A binder for this site on the DUF4269 domain-containing protein from Tunicatimonas faced a mixed surface of helix, strand and loop, with nonpolar side chains lying among charged and polar ones. Covering nonpolar surface is generally favorable, but each polar group stripped of water needs a new partner. Structures and binding effects here were all computed, and the predictions may be mistaken.

Target sequence: MDFTNPDYLKTGNERQQQAYHAINQLAVFATLAPYNPVLTGTIPIGIDIPGSDLDIICEVYQPDAFIQDVKARFGYLPGFSVRQTVVQELPTVIINFCYQGWPFELFGQPLPATRQVAYRHMMIEHRILQLASPDFRLVIRQLKQAGMKTEPVFAHLLHLPNSPYDALLALAPFSDEQLFQLLSKNGYTA

Starting nanobody sequence: QVQLQESGGGLVQAGGSLRLSCAASGSIISLNDVTWYRQAPGKQREWVATMYSKGLKFYASSVEGRFTLSRDNAKNTVYLQMNSLKPEDTAVYYCNLGSRYFSYWGQGTQVTVSS

The predicted pose of the binder on its target:
């Protein structure tokens, strides 16, 4: 699965197709093309719940220019806001707005999109979901509807020992056999 | 920047109780997930309990029924009430305010449970 190209959403489930429609109508990927945008989060991997955001990560080496570009194109949208901060010791721009009932979040760091933590979390979550039984997705959605965030849900269900966000990334070098054994130990295979 | 300060640790006999506090600078406790971890000497840091921003609470099986989370949003503080303490609860307890994008840690508070 190539998550760096949103075209997979066109042939996905109903929510993925609705997300694709909103992204395409807004031309957000075309507009942000200079920043190598990637859709991350729960929509791409099919564990979203009602109200889930469209989280788009971007490569941003010039925060002020990025903010100006985004504001010029999307600043009219409801809920538009900009925040500059430091995340993981990197200068970070976070921009929120709403379109067609979808909350959008743009997240910009001076780092290739595939090295950003949101992408890395999504990739290990995707690998786990490919190996897990269908019941795993159901339990994830139930816990998320009760108020848990995604990474904590995975860490909780797999009994991972450290901070959920670090613990989940620590699974990235695991083989598929090691991931399958972890799922089997916790009852999420077959 | 957010600063977290744990307090309430100490020496207690087995069967006793302690209440740990995690106070944050700024009014962010109610908007974020707060997690307690502990680390005994020579061991990996382990998850103890999490208070999610919407109030949902989860506990490690080793502490469920003995430890209770609560919060005071006006004081921007989360509490961990620890009852029926056992020697194996001896550790440095850390609070963490975290998400995919940020992670703030306190300095830790020592809990020692004597037999």
């Amino acid at each position: 699965m190539d998550f760096t190209n949103p075209d997979y959403l066109k042939t996905g489930n109903e929510r993925q197709q609705q997300a694709y429609h909103a992204i395409n109508q807004l031309a957000v990927f075309a507009t942000l093309a200079p920043y190598n945008p990637v859709l991350t989060g729960t929509i791409p991997i099919g564990i979203d719940i009602p109200g889930s955001d469209l989280d788009i990560i971007c490569e941003v080496y010039q925060p002020d220019a990025f903010i100006q570009d985004v504001k010029a194109r999307f600043g009219y949208l409801p809920g538009f806001s900009v925040r500059q901060t430091v995340v993981q010791e990197l200068p970070t721009v976070i921009i929120n707005f709403c379109y067609q009932g979808w909350p959008f979040e743009l997240f910009g760091q001076p780092l290739p999109a595939t090295r950003q933590v949101a992408y890395r979390h999504m990739m290990i979550e995707h690998r786990i979901l490919q190996l897990a039984s269908p019941d795993f997705r159901l339990v994830i959605r139930q816990l998320k509807q009760a108020g848990m965030k995604t990474e904590p849900v995975f860490a909780h269900l797999l009994h991972l020992p450290n901070s959920p966000y670090d613990a989940l990334l620590a699974l990235a070098p695991f083989s598929d056999e090691q991931l399958f054994q972890l799922l089997s130990k916790n009852g999420y295979t077959a | 920047q957010v600063q977290l300060q744990e307090s309430g640790g100490g020496l207690v006999q087995a069967g006793g109780s302690l209440r740990l506090s995690c106070a944050a600078s700024g009014s962010i406790i109610s908007l974020n997930d707060v997690t307690w971890y502990r680390q005994a000497p020579g061991k990996q840091r382990e998850w103890v309990a999490t208070m999610y921003s919407k109030g949902l609470k989860f506990y490690a099986s080793s502490v469920e029924g003995r430890f209770t989370l609560s919060r005071d949003n006006a004081k921007n503080t989360v509490y961990l009430q620890m009852n029926s303490l056992k020697p194996e609860d001896t550790a440095v307890y850390y609070c963490n305010l975290g998400s995919r994008y940020f992670s703030y840690w306190g300095q830790g508070t020592q809990v020692t449970v004597s037999s």

Numbering is sequential along each chain and follows no antibody scheme. Replacements were always in the nanobody, and each variant was compared with the working design, the best up to that point.

## Variant 1: Y52F/R100Y/F102W

The starting nanobody had no reliable placement on the target, so Y52 in CDR2 and R100 and F102 in CDR3 had no assignable partners. Replacing them gave a predicted loss. The variant could not be placed either, leaving no contacts to explain the result.

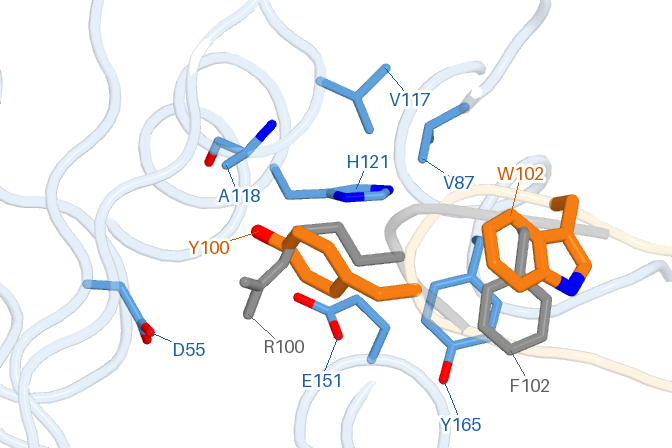
R100Y and F102W near target V87, H121 and Y165, with old side chains gray, new ones orange and target residues blue. The close-ups each come from a single predicted structure, whose polar contacts are dashed; some don't hold up in repeat predictions, and the text doesn't count them.

## Variant 2: D33W/Y52F/S99V

These replacements made one position in each CDR more hydrophobic, again with no known partners for the old residues. They were predicted to destabilize the complex. The placement remained uncertain, and the starting design was kept.

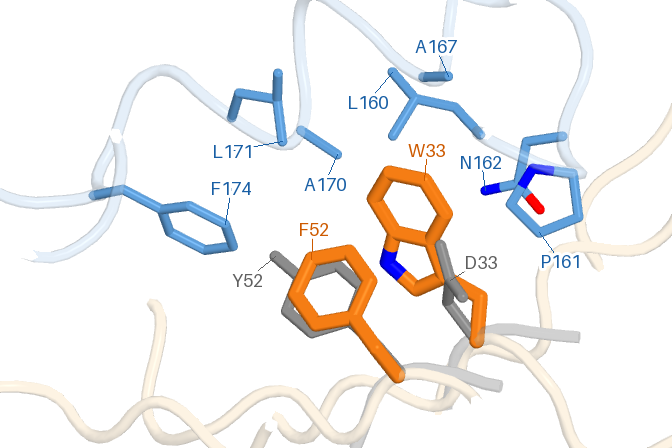
D33W and Y52F near target L160, P161 and F174, with the old binder overlaid on the new pose.

## Variant 3: F58R/R100K/F102W

F58 in CDR2, like R100 and F102, had no defined contacts. This combination brought a large predicted gain and became the working design.

A credible pose emerged. K100 formed salt bridges with target D55 and E105, a main-chain hydrogen bond with A118, and another from its backbone to H121. W102 lay against target V87 and F107, while R58 only grazed H156. A cation paired with acids, beside an indole on nonpolar surface, plausibly anchored CDR3. F102W had also been in variant 1, so it was no guarantee on its own.

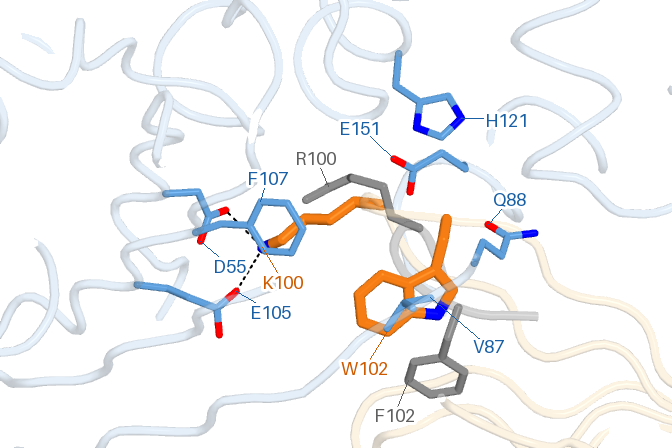
R100K and F102W with target D55, V87, E105 and F107.

## Variant 4: L31D/K100R/S103K

L31 in CDR1 rested on target R83, and K100 held target D55 and E105. S103 in CDR3 packed on target Y165 and hydrogen-bonded to D166 and, through its own backbone, Q88. The three replacements were predicted to stabilize the complex greatly and were carried forward.

The pose shifted. R100 lay along target V117, A118, H121 and Y165 and paired with E151, while K103 paired with target D166. D31 had no lasting partner. Binder Q1, V2 and S27 gave up hydrogen bonds to target E89, V86 and R83, but binder D33 gained target P152 and P164, and binder T35 reached S163. Arginine probably suited this seat because its flat guanidinium can both pack and pair with an acid. The starting design also had R100, however, so the context mattered.

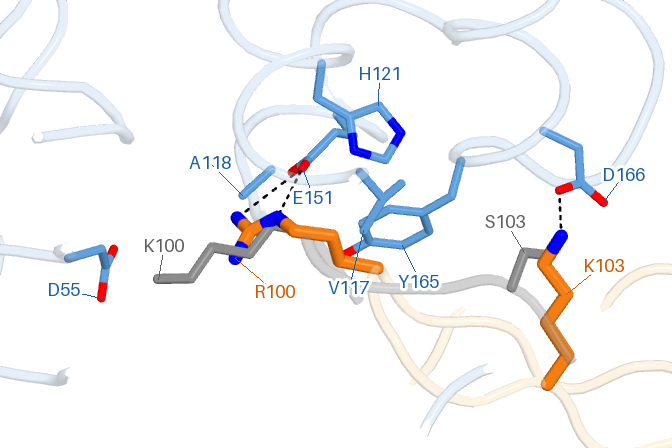
K100R and S103K with target H121, E151, Y165 and D166.

## Variant 5: K54R/N96S/R100V

K54 in CDR2 touched target G147 and M148, N96 in CDR3 hydrogen-bonded to target S163, and R100 occupied its seat by target E151. The result was a large predicted loss.

V100 kept target V117 and Y165 but lost A118, H121 and the salt bridge, and S96 no longer held S163. Binder Y37 and Y52 also lost contacts. R54 added a hydrogen bond to the target G147 backbone, but this and other new contacts apparently could not make up for shortening two polar side chains.

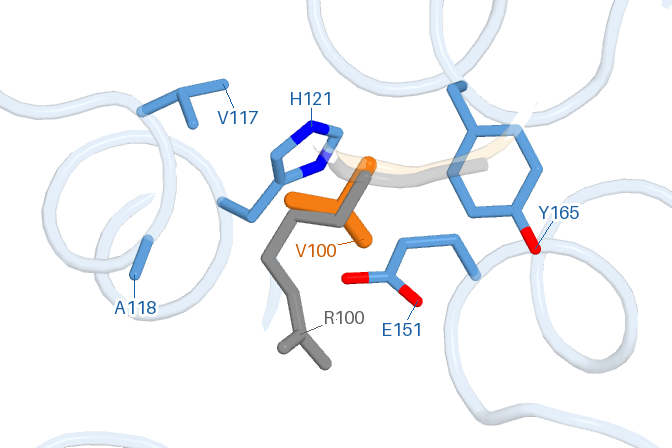
R100V with target V117, H121, E151 and Y165.

## Variant 6: Y52L/R58K/S99L

Y52 packed against target M148, P152, H156 and P164 and hydrogen-bonded to the H156 backbone. R58 hydrogen-bonded to target H156 and H159, and S99 brushed Y165. Replacing all three was predicted to destabilize the complex severely.

L52 barely reached target M148, and neither K58 nor L99 held a partner. Lysine preserved the charge at 58, which suggested that arginine's reach and multiple hydrogen-bond donors mattered, although losing the tyrosine could also explain the result.

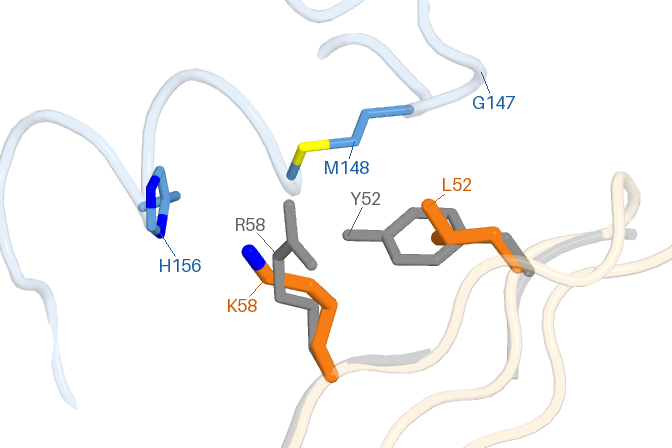
Y52L and R58K near target M148 and H156, with the old binder overlaid on the new pose.

## Variant 7: T35V/Y52I/R58G

T35 in CDR1 sat against target S163, while Y52 and R58 both engaged target H156. A large predicted loss followed their replacement.

The pose moved, I52 retained only target M148, and V35 and G58 made no stable contact. Binder D33 and T50 came away from target P164. Removing two CDR2 anchors probably loosened the neighboring surface too.

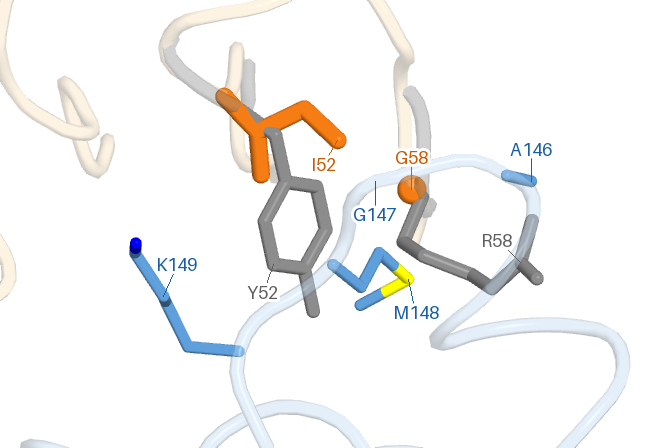
Y52I and R58G near target G147 and M148, with the old binder overlaid on the new pose.

## Variant 8: T35E/S99V/Y101L

Y101 in CDR3 covered target V87, F107 and V117, T35 touched target S163, and S99 skimmed Y165. This variant was predicted to be strongly destabilizing and had no dependable pose. A carboxylate at the close-packed position 35 or the missing ring at 101 could have been responsible.

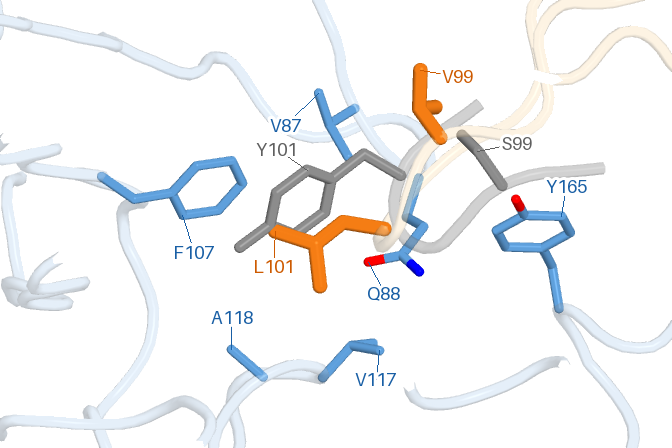
Y101L and S99V with target V87, F107, V117 and Y165.

## Variant 9: D33Y/Y52V/K54R

D33 lay against target P152 and P164, Y52 spanned those prolines, M148 and H156, and K54 touched target G147 and M148. The predicted loss was large.

Y33 packed on target S163, P164 and Y165, and R54 hydrogen-bonded to the target A146 backbone. V52 kept target M148 and P152 but lost H156 and P164. A ring added in CDR1 seemingly could not substitute for the one removed from CDR2.

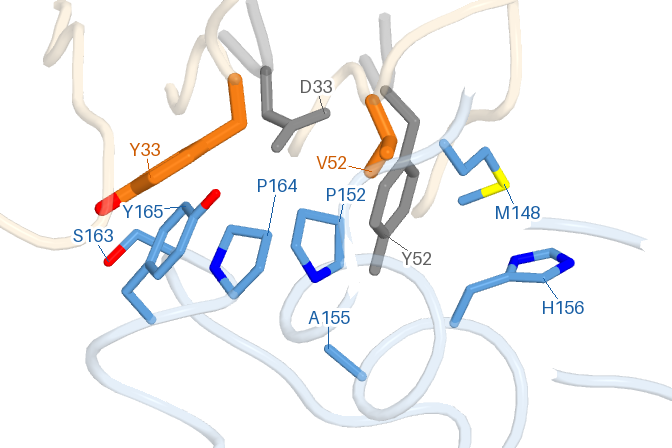
Y52V and D33Y with target P152, H156, P164 and Y165.

## Variant 10: R58L/S99E/W102F

R58 bonded to target H156 and H159, S99 was at the edge of target Y165, and W102 rested on V87. Together the replacements were predicted to destabilize the complex heavily, and no reliable pose remained. Leucine cannot supply arginine's hydrogen bonds, but the added acid or smaller ring may also have contributed.

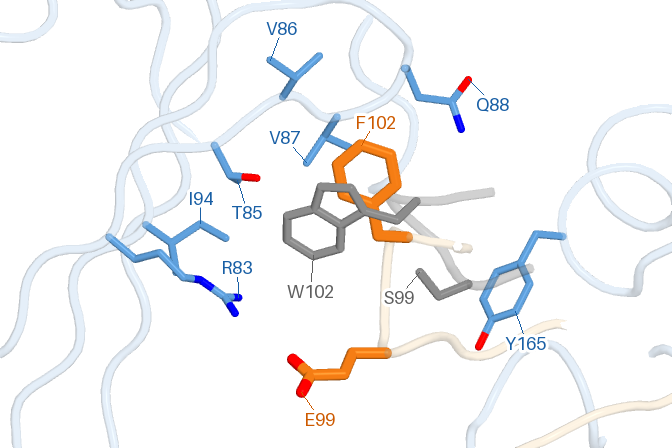
W102F and S99E with target V87, I94 and Y165.

## Variant 11: K54W/L56V/N96H

In CDR2, K54 touched target G147 and M148, and L56 touched M148 and H156. N96 hydrogen-bonded to target S163. These replacements yielded a predicted gain, and the variant became the working design.

W54 spread over target M148, P152 and H156, while binder Y52 relinquished M148. V56 stayed on target H156, H96 preserved the bond to S163, and the R100 backbone gained a hydrogen bond to target Q88. A broad indole suits a surface of methionine, proline and histidine, perhaps with the smaller valine making room, although no variant isolated its contribution.

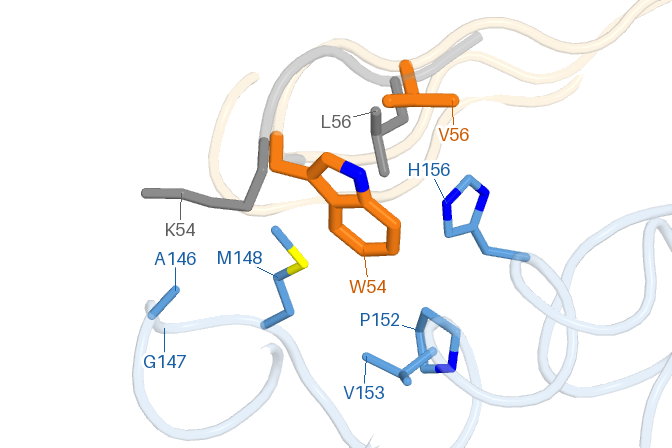
K54W and L56V with target M148, P152 and H156.

## Variant 12: Y52E/W54L/R58Y

Y52, W54 and R58 all converged on target H156, with both rings also covering P152. Exchanging them produced a large predicted loss.

The nanobody adopted a different pose, in which E52 paired with target K149, Y58 lay on G147 and L54 had no consistent partner. One new salt bridge was probably poor compensation for dismantling the cluster around the histidine.

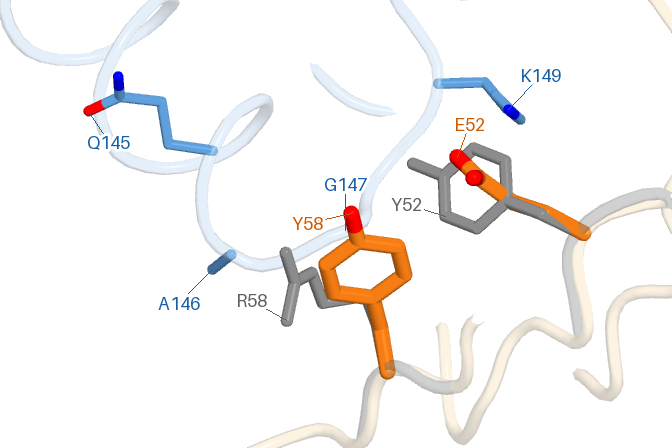
Y52E and R58Y near target G147 and K149, with the old binder overlaid on the new pose.

## Variant 13: D33P/T50S/R100P

D33 and T50, the latter in CDR2, both packed on target P164. R100 had its E151 salt bridge and a backbone hydrogen bond to target Q88. The change was predicted to destabilize the complex greatly, and the pose became uncertain. Proline has neither a charge nor a backbone NH, and two prolines may also have distorted the loops.

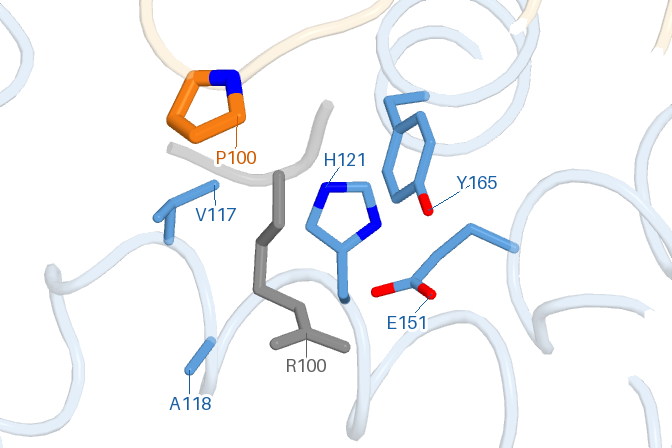
R100P near target H121, E151 and Y165, with the variant overlaid on the earlier design's pose.

## Variant 14: R100Y/Y101N/K103M

R100 and K103 paired with target E151 and D166, and Y101 covered the patch around target F107. Their replacement led to a large predicted loss.

In a different pose, all three new residues merely skimmed the region of target N24. Losing both salt bridges and the ring at 101 probably left CDR3 too little to hold its site.

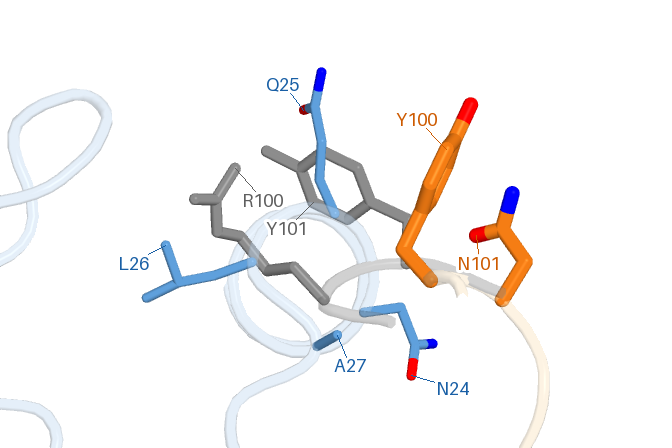
R100Y and Y101N near target N24, Q25 and A27, with the old binder overlaid on the new pose.

## Variant 15: S99K/R100H/Y101F

S99 grazed target Y165, R100 reached target E151, and Y101 packed on target V87, F107 and V117. Here the predicted loss was large, with no trustworthy placement. Histidine is shorter than arginine and mostly neutral, and a lysine one position earlier apparently did not take over its role.

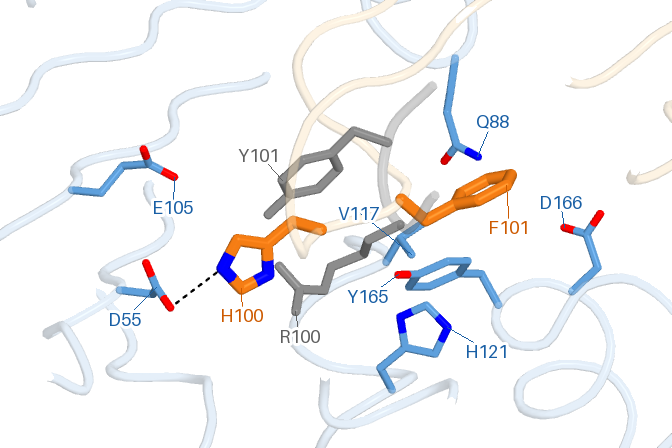
Y101F and R100H with target V117, H121 and Y165.

## Variant 16: Y52H/H96Y/Y101F

Y52 packed on target P152, H156 and P164 and bonded to the H156 backbone, H96 bonded to target S163, and Y101 covered its nonpolar patch. This set was predicted to destabilize the complex, though less than the preceding variant.

H52 and F101 kept the old packing, which may explain the milder cost, but H52 lacked the backbone hydrogen bond. Y96 traded its bond to target S163 for one to D166. Binder D31 and R58 gained hydrogen bonds, while V56 lost target H156 and W102 lost I94. These mixed changes identified no single cause.

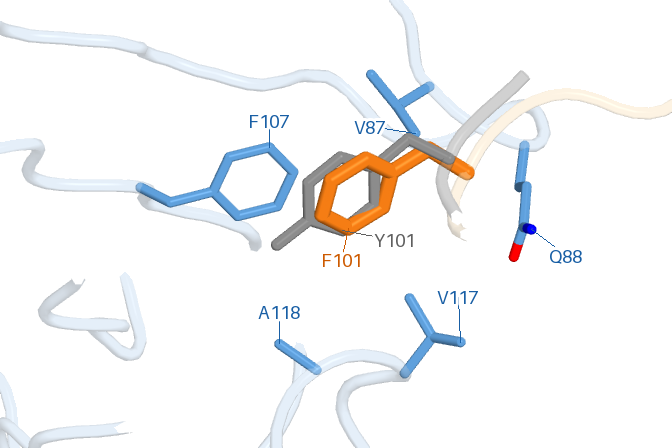
Y101F with target V87, F107 and V117.

## Variant 17: V56L/H96N/G98Y

V56 touched target H156, H96 bonded to target S163, and G98 in CDR3 lay lightly against S163 and Y165. The variant suffered a large predicted loss.

L56 and N96, both reversions, preserved those contacts. Y98 packed on target S163, Y165 and D166, but binder R100 lost target Q88, A118 and H121. Bulk in place of glycine probably pushed CDR3 out of its seat, though the reversions may have added to the cost.

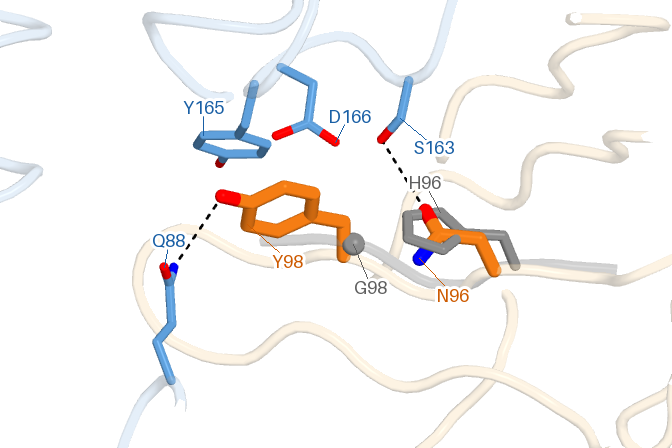
G98Y and H96N with target S163, Y165 and D166.

## Variant 18: Y52L/R100W/W102M

Y52 held target H156 and the two prolines, R100 paired with target E151, and W102 covered target V87 and I94. These replacements were predicted to destabilize the complex severely, and no credible pose survived. Anchors in CDR2 and CDR3 had changed together, so their costs could not be separated.

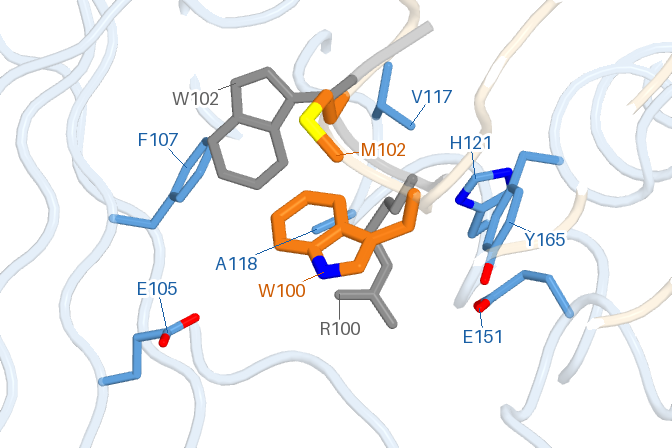
R100W and W102M with target F107, H121, E151 and Y165.

## The resulting design

Variant 11 was the best overall, with a confidently modelled interface and a large predicted gain over the start. It carried L31D/K54W/L56V/F58R/N96H/F102W/S103K, with position 100 back to its original arginine.

Final nanobody sequence: QVQLQESGGGLVQAGGSLRLSCAASGSIISDNDVTWYRQAPGKQREWVATMYSWGVKRYASSVEGRFTLSRDNAKNTVYLQMNSLKPEDTAVYYCHLGSRYWKYWGQGTQVTVSS

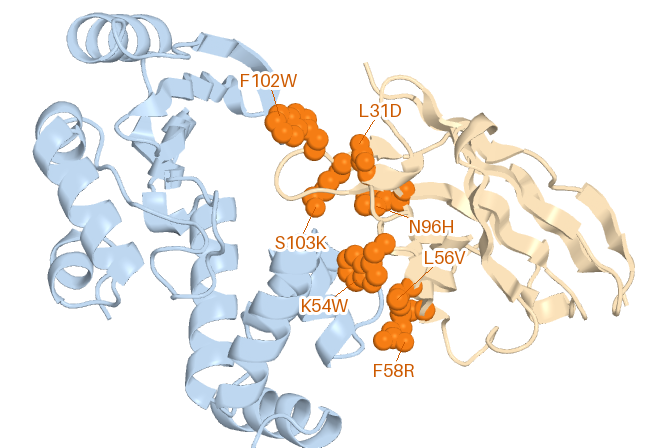
The final complex, with the target pale blue, the binder pale orange and side chains that differ from the start as orange spheres.

## What the target wants from a binder

The predictions favored a CDR3 combining long cations with aromatic rings: R100 packed by target H121 and Y165 and paired with E151, K103 paired with target D166, and Y101 and W102 covered the nonpolar patch of target V87, I94, F107 and V117. In CDR2 they favored a cluster around target H156, with Y52 supplying a ring and a hydroxyl, W54 covering target M148 and P152, V56 packing alongside, and R58 bonding to both H156 and H159.

The target loop from P161 to P164 was met by compact D33, T35 and T50, framework Y37 and W47, and a hydrogen-bonding side chain at 96. Since replacements always came in groups, these individual preferences are inferences. The predictions argued against aliphatic residues at 52, giving up arginine at 58 or 100 once this pose had formed, removing the rings at 101 and 102, and adding bulk at 98 or 99, even where that made new contacts.